Tuning a minibinder against a MutT/Nudix family protein

The target is a MutT/Nudix family protein from the Terrabacteria group, possibly a single domain of it. Every structure and outcome below is a computed prediction, and none has been measured in an assay.

Target sequence: MEYIKWLRGKVGQDYVILNFAGAIIQDKLGRLLLQKRGDNHQWGFPGGCIEIGESAEETVIREVKEETGFDININGMIGVYSKYFHEYPNGDKAQTICVFFDCSLIGGEMKIDQSETLELEFFDIEQIPPLFHQQHCDALEDFLNNKRGVYR

Starting binder, a 65-residue helical miniprotein: NNIDILEELARIIRILIRRLRRALRRVIENGGDEEVIEAIRQIRRKLARILRKIAKELEEAQNYS

Backbone model:
């Protein structure tokens, strides 16, 4: 968040390219962890912006820990999802590049920040709700097809 | 009639997904082979993907009928 805020202070609301890392996290039964975002009430995968000085791997581990309280193991990279566009309610515009990882839950305790109205839930593989953005939908499709190393 | 066929396929696939979840739970409970556990997970993911595709095709067929 610090990088995005700094960048917006320089360029305003014009389109910028932002880099993210996201996690598709399975538990032992193959259920997927999703989070419900407070401002749009829609489900998505945990993740966040890559900060200066971080790799995508470091980002996803940090963001999952911060957002969910869980520790994860990265099983591999699902792919890079690079031509997706967001227009936020405040007027900010971005093209987003997201590296999605296939992850296993290995520890930690669920931590919900009620000030952001976050919900965390493990969904059975046949009961995944609609996701908030096509970028996450495309990553889910590739994950369900057991693909690795995709480029989108 | 394509709608009837798609609905039957979806029904069969949901049954398979549920039965494989039960098998997965049993294998895990018995301390089963990690290779078998991962194989069952992968099969369930493929079936879920097919189910989602069938749901989309049923939606489109209803819009044209």
């Amino acid at each position: 968040m610090e990088y995005i805020k700094w960048l917006r202070g320089k360029v305003g609301q014009d389109y910028v390219i932002l880099n993210f890392a996201g996690a598709i996290i399975q538990d032992k039964l193959g259920r997927l962890l999703l989070q419900k975002r407070g401002d749009n009430h829609q489900w998505g995968f945990p993740g966040g912006c890559i900060e200066i000085g971080e790799s995508a791997e470091e980002t996803v581990i940090r963001e999952v820990k911060e957002e969910t309280g869980f520790d994860i193991n990265i099983n591999g990279m699902i792919g890079v999802y690079s031509k997706y566009f967001h227009e936020y309610p405040n007027g900010d515009k971005a093209q987003t590049i997201c590296v999605f990882f296939d992850c296993s839950l290995i520890g930690g305790e669920m931590k919900i920040d009620q000030s952001e109205t976050l919900e965390l839930e493990f969904f059975d593989i046949e009961q995944i709700p609609p996701l908030f953005h096509q970028q996450h939908c495309d990553a889910l499709e590739d994950f369900l097809n057991n693909k690795r190393g995709v480029y989108r | 009639n394509n709608i009837d066929i798609l609905e039957e396929l979806a029904r069969i696939i949901r049954i398979l997904i549920r039965r494989l979840r039960r098998a997965l739970r049993r294998v895990i409970e018995n301390g089963g082979d990690e290779e078998v556990i991962e194989a069952i997970r992968q099969i369930r993911r493929k079936l879920a993907r097919i189910l989602r595709k069938i749901a989309k095709e049923l939606e489109e067929a209803q819009n044209y009928s």

The site brings together the target's strand and loop at Q26–G30, its D124–E126 stretch, and the helix and loop at L140–N146. It mixes hydrophobic side chains with charged and polar ones, and two binder helices lie against it. Each mutant is built on, and compared with, the best design so far, called the incumbent.

1. Binder R49, in helix 2, lies against target E141, L144 and N145 and forms a salt bridge with E141. Suppose R49→A were present: would the binder become poorer? Result: No, it is predicted to be better, and this mutant becomes the incumbent. A49 touches only target L144, while binder R41 shifts its packing from target K28 to G30. A small side chain may let the helix settle against the leucine, outweighing the lost salt bridge.

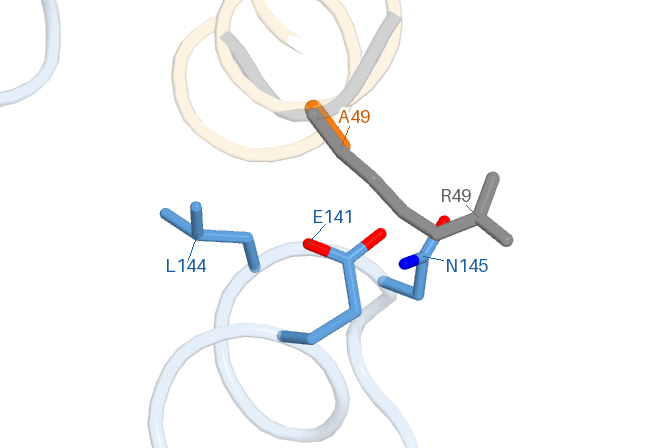
R49→A near target E141, L144 and N145, with the old side chain gray, the new one orange and target residues blue. In every panel, a dashed line is a polar contact in that particular model; a bond that most other predictions lack is treated as absent in the text.

2. Binder R45, in helix 2, hydrogen-bonds to target Q26 and N146, rests on I125, F143 and L144, and sits near the like-charged R148. What impact does R45→P have on binding strength? Result: Predicted strength falls sharply, and no reliable bound arrangement emerges. Proline cannot supply those hydrogen bonds and probably distorts the helix too.

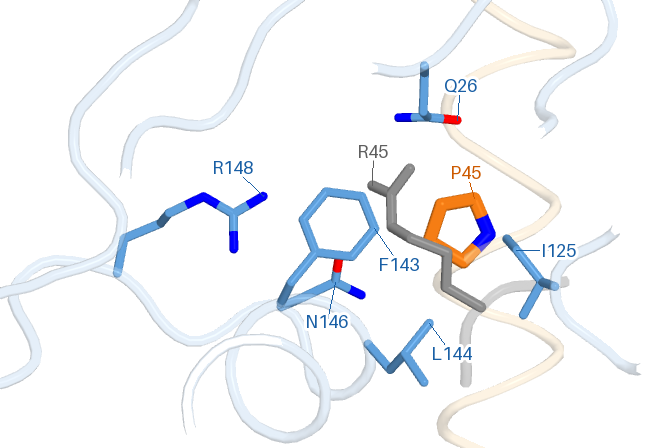
R45→P near target Q26, I125, F143, L144 and N146.

3. Binder I3, early in helix 1, makes no lasting contact with the target. How does I3→L alter recognition? Result: Predicted recognition is essentially unchanged, so the incumbent stays. L3 also makes no lasting contact, which likely explains why this exchange of similar side chains matters little.

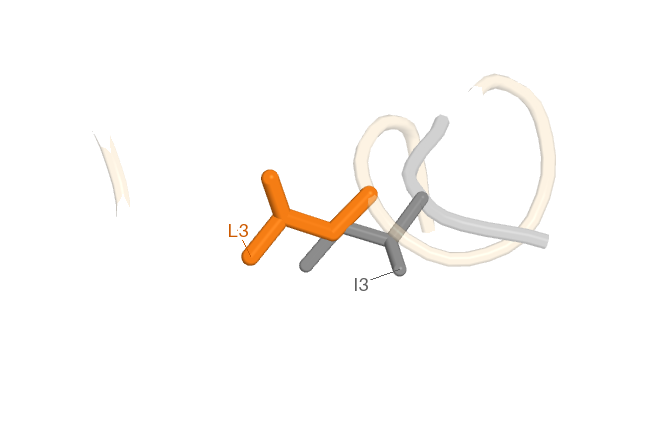
I3→L, with no target residue close enough to draw.

4. Binder R45 links target Q26 and N146 across the hydrophobic patch of I125, F143 and L144. Is the R45→K mutant going to bind worse? Result: Yes, far worse in the prediction, with no dependable placement on the target. Lysine keeps the charge but lacks arginine's broad, flat end, so shape and hydrogen-bond geometry seem to matter more than charge.

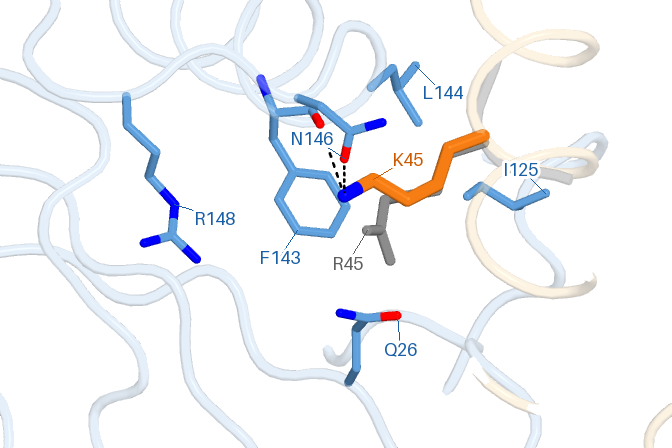
R45→K beside target Q26, I125, F143, L144 and N146.

5. Binder R41, in helix 2, hydrogen-bonds to the backbone of target K28 and lies against G30. Suppose R41→G were present: would the binder become poorer? Result: Yes, it is predicted to be much poorer, and its position on the target becomes uncertain. Glycine has no side chain to reach the loop and may also loosen the helix.

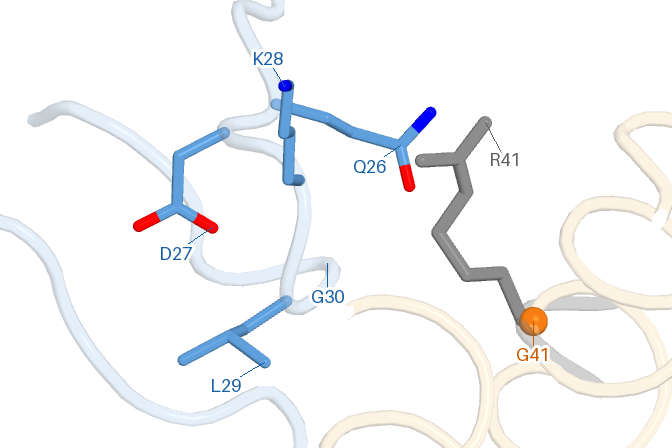
R41→G, laid onto the earlier design's pose, beside target Q26–G30.

6. Binder R45 both covers target I125, F143 and L144 and bonds to Q26 and N146. What impact does R45→A have on binding strength? Result: Predicted strength drops steeply, leaving no convincing complex. Alanine suits helices, so the likely cause is the loss of the large side chain and its contacts.

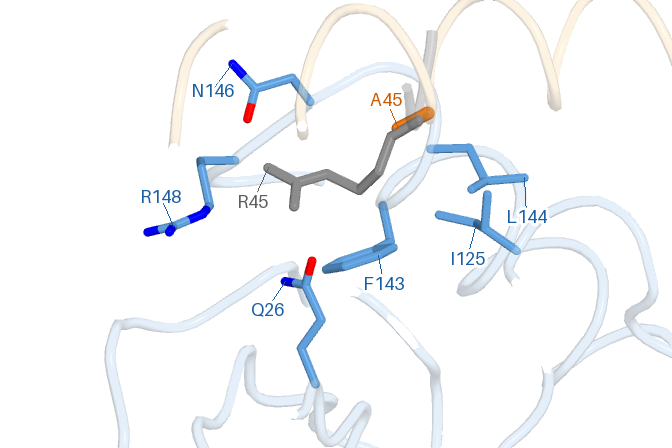
R45→A near target Q26, I125, F143, L144 and N146.

7. Binder Q42, in helix 2, rests against target N146 and hydrogen-bonds to it through its own backbone. How does Q42→N alter recognition? Result: Predicted recognition worsens greatly. N42 only grazes target N146, and binder R41 leaves target G30. Asparagine is shorter and less comfortable in a helix, and either property might unsettle this stretch.

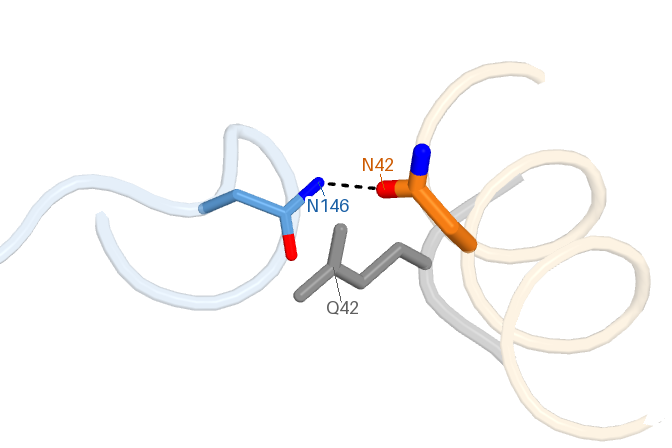
Q42→N beside target N146.

8. Binder K46, in helix 2, touches and hydrogen-bonds to target N145, and shares a backbone-to-backbone hydrogen bond with L144. Is the K46→F mutant going to bind worse? Result: Yes, it is predicted to bind worse. The backbone bond survives, but the contacts with target N145 go, as does binder R41's contact with target G30. A nonpolar ring is presumably a poor partner for the asparagine's amide.

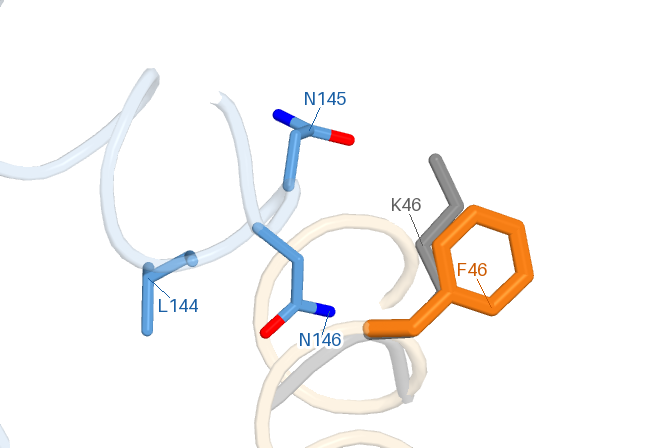
K46→F near target L144, N145 and N146.

9. Binder R41 reaches the target loop at G30 and the K28 backbone. Suppose R41→D were present: would the binder become poorer? Result: Yes, far poorer by prediction, with no trustworthy binding mode. Aspartate is short and cannot donate a hydrogen bond to a backbone carbonyl. Together with glycine, it suggests that this position needs a long donor.

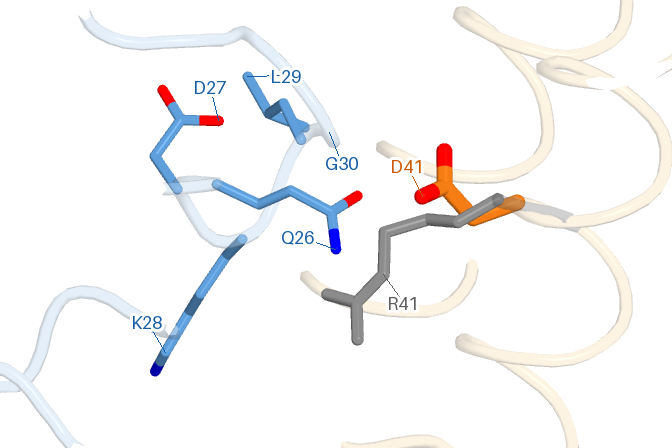
R41→D, laid onto the earlier design's pose, beside target Q26–G30.

10. Binder R52, in helix 2, only brushes target I128, L140, E141 and L144. What impact does R52→V have on binding strength? Result: Predicted strength is about the same, and the substitution is not kept. V52 skims target L144. Binder K56 gains a salt bridge to target E141, binder A48 meets target L144, and binder R44 bonds to the target's L29 backbone, while binder R41 loses target G30. These shifts may roughly cancel.

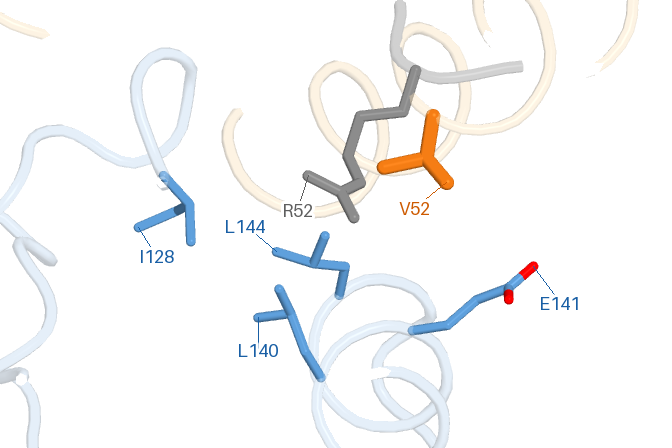
R52→V near target I128, L140, E141 and L144.

11. Binder I28, in helix 1, leans on target K28. How does I28→D alter recognition? Result: Predicted recognition deteriorates severely. D28 scarcely reaches the lysine and forms no salt bridge. Binder R44 gains a bond to the target's L29 backbone, but binder R41 loses target G30. Hydrophobic contact with the lysine's carbon chain seems more useful here than an opposite charge.

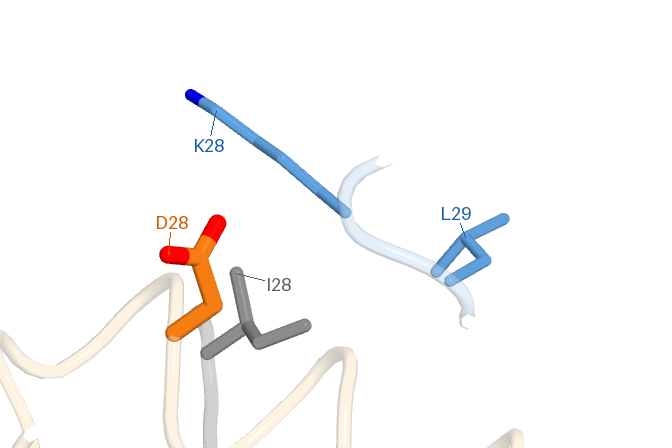
Binder I28→D beside target K28 and L29.

12. Binder R44, in helix 2, rests on target I125 and forms a salt bridge with E126. Is the R44→Y mutant going to bind worse? Result: Yes, it is predicted to bind far worse, and no well-defined complex is found. Tyrosine gives up the salt bridge and, in this incumbent, apparently finds nothing to replace it.

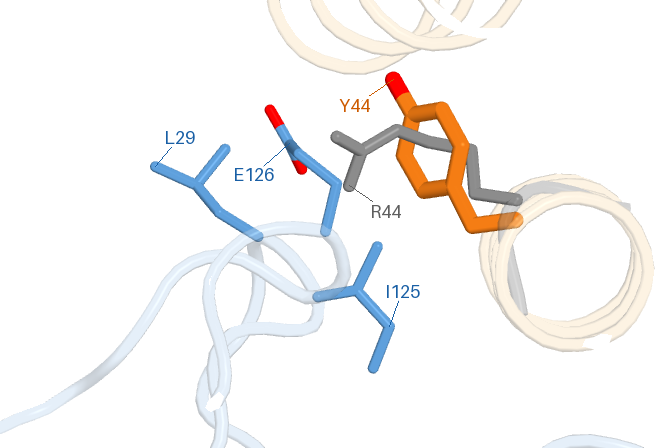
R44→Y, laid onto the earlier design's pose, near target L29, I125 and E126.

13. Binder R45 bonds to target Q26 and N146 and covers I125, F143 and L144, close to the positive R148. Suppose R45→Y were present: would the binder become poorer? Result: No, it is predicted to be better, and the new incumbent carries R49→A/R45→Y. Y45 keeps the Q26 bond and the hydrophobic contacts, and it now touches target G30 and bonds to its backbone. Both Y45 and binder Q42 give up contacts with target N146. Like arginine, tyrosine is long and flat with a polar tip, but its ring probably suits the patch better and avoids repulsion from target R148.

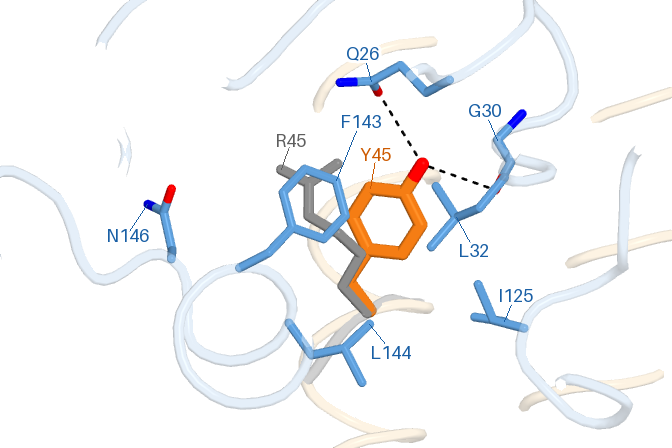
R45→Y among target Q26, G30, I125, F143, L144 and N146.

14. Binder Y45 bonds to target Q26 and the G30 backbone while covering I125, F143 and L144. What impact does Y45→V have on binding strength? Result: Predicted strength decreases drastically, with no credible docking. Hydrophobicity alone seems insufficient, since valine has neither the reach nor a polar tip.

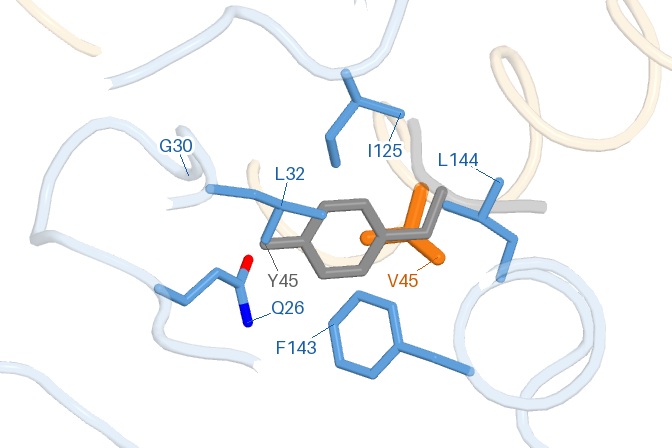
Y45→V near target Q26, G30, I125, F143 and L144.

15. In the current incumbent, binder R52 forms a salt bridge with target E141. How does R52→K alter recognition? Result: Predicted recognition becomes much worse. K52 loses the bridge and only brushes target L144. Arginine's reach and forked end may be needed for the pairing. Valine was tolerated earlier, but in a design where R52 had no such bridge to lose.

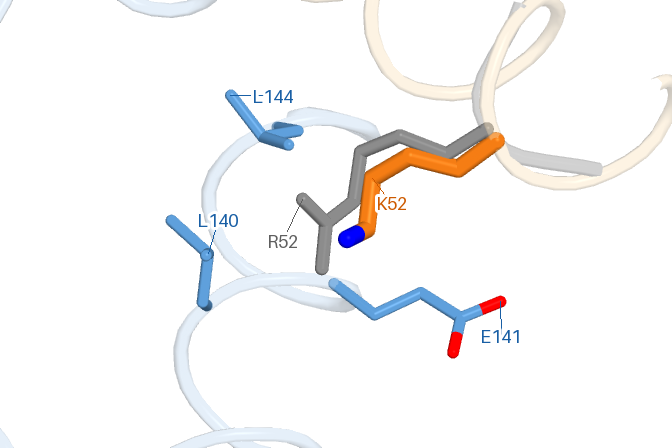
R52→K near target L140, E141 and L144.

16. Binder E38, in helix 2, has no persistent target contact. Is the E38→M mutant going to bind worse? Result: No, it is predicted to bind about equally, and the incumbent stands. M38 finds no steady partner either, so the added hydrophobicity presumably goes unused.

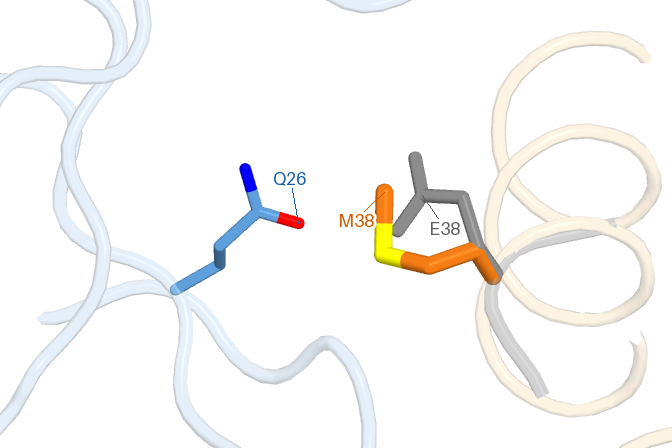
E38→M, with target Q26 nearby.

17. Binder E34, also in helix 2, makes no lasting contact with the target. Suppose E34→D were present: would the binder become poorer? Result: No, it is predicted to be about as good, and the substitution is not kept. D34 retains the charge and also stays clear of the target, which probably explains the indifference.

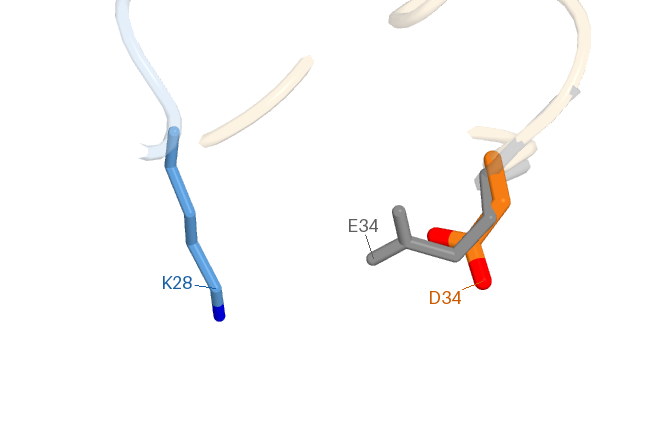
E34→D, with target K28 nearby.

18. With Y45 beside it, binder R44 rests on target I125 but no longer forms a salt bridge with E126. What impact does R44→Y have on binding strength now? Result: Predicted strength increases, and this mutant becomes the incumbent. Y44 lies on target I125 and hydrogen-bonds to its backbone and to E126. Binder R41 gains a bond to target Q26, while binder I17 loses touch with target E126. This mutant differs from mutant 12 only at position 45, so Y45 plausibly seats the helix where a second ring can fit and where R44 has less to offer.

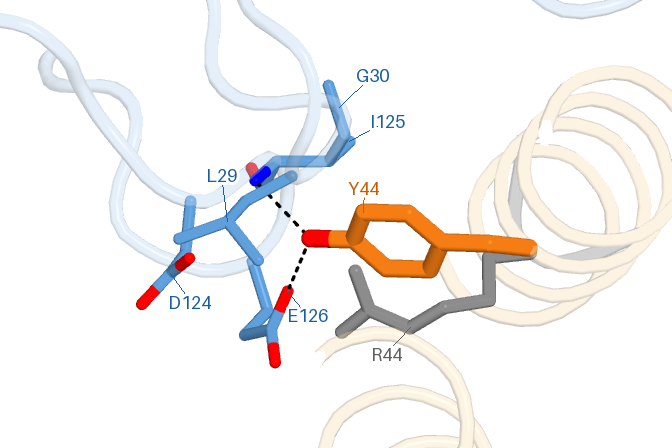
R44→Y near target L29, G30, D124, I125 and E126.

The best design overall carries R49→A/R45→Y/R44→Y. It is predicted to bind far better than the starting binder, with a confidently modelled interface.

Final binder: NNIDILEELARIIRILIRRLRRALRRVIENGGDEEVIEAIRQIYYKLAAILRKIAKELEEAQNYS

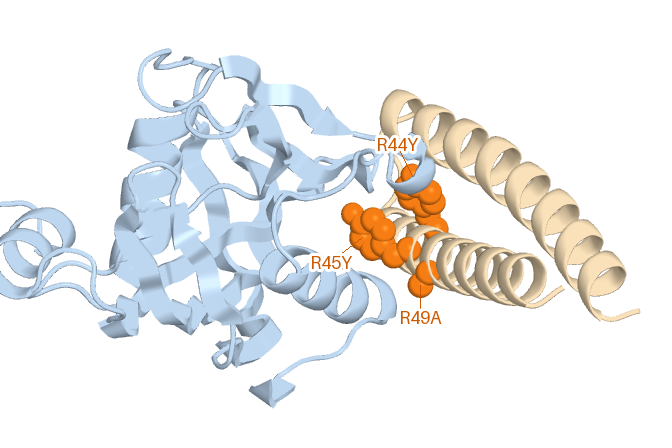
The final complex, with the target pale blue, the binder pale orange and the side chains that differ from the start as orange spheres.

The predictions favor an interface built around binder helix 2. Position 45 needs a long, flat side chain with a hydrogen-bonding tip, best of all tyrosine among those tried, to cover target I125, F143 and L144 and reach Q26 and G30. With Y45 in place, tyrosine is also favored at 44, against target I125 and E126. Binder position 49 prefers small alanine beside target L144.

Around this core, the predictions favor keeping binder R41 at the target's Q26–G30 segment, glutamine at 42, polar K46 by target N145, R52 paired with target E141, and hydrophobic I28 against target K28 and L29. Binder R21 pairs with target D124 and E126, and binder L24 and A48 touch target L29 and I125 respectively, though none of the three was varied. The substitutions tried at binder positions 3, 34 and 38 make little predicted difference.

The predictions argue against short side chains at binder positions 41 and 45, asparagine at 42, phenylalanine at 46, aspartate at 28, and tyrosine at 44 while 45 is still arginine. They also disfavor treating lysine as a stand-in for arginine at 45 or 52.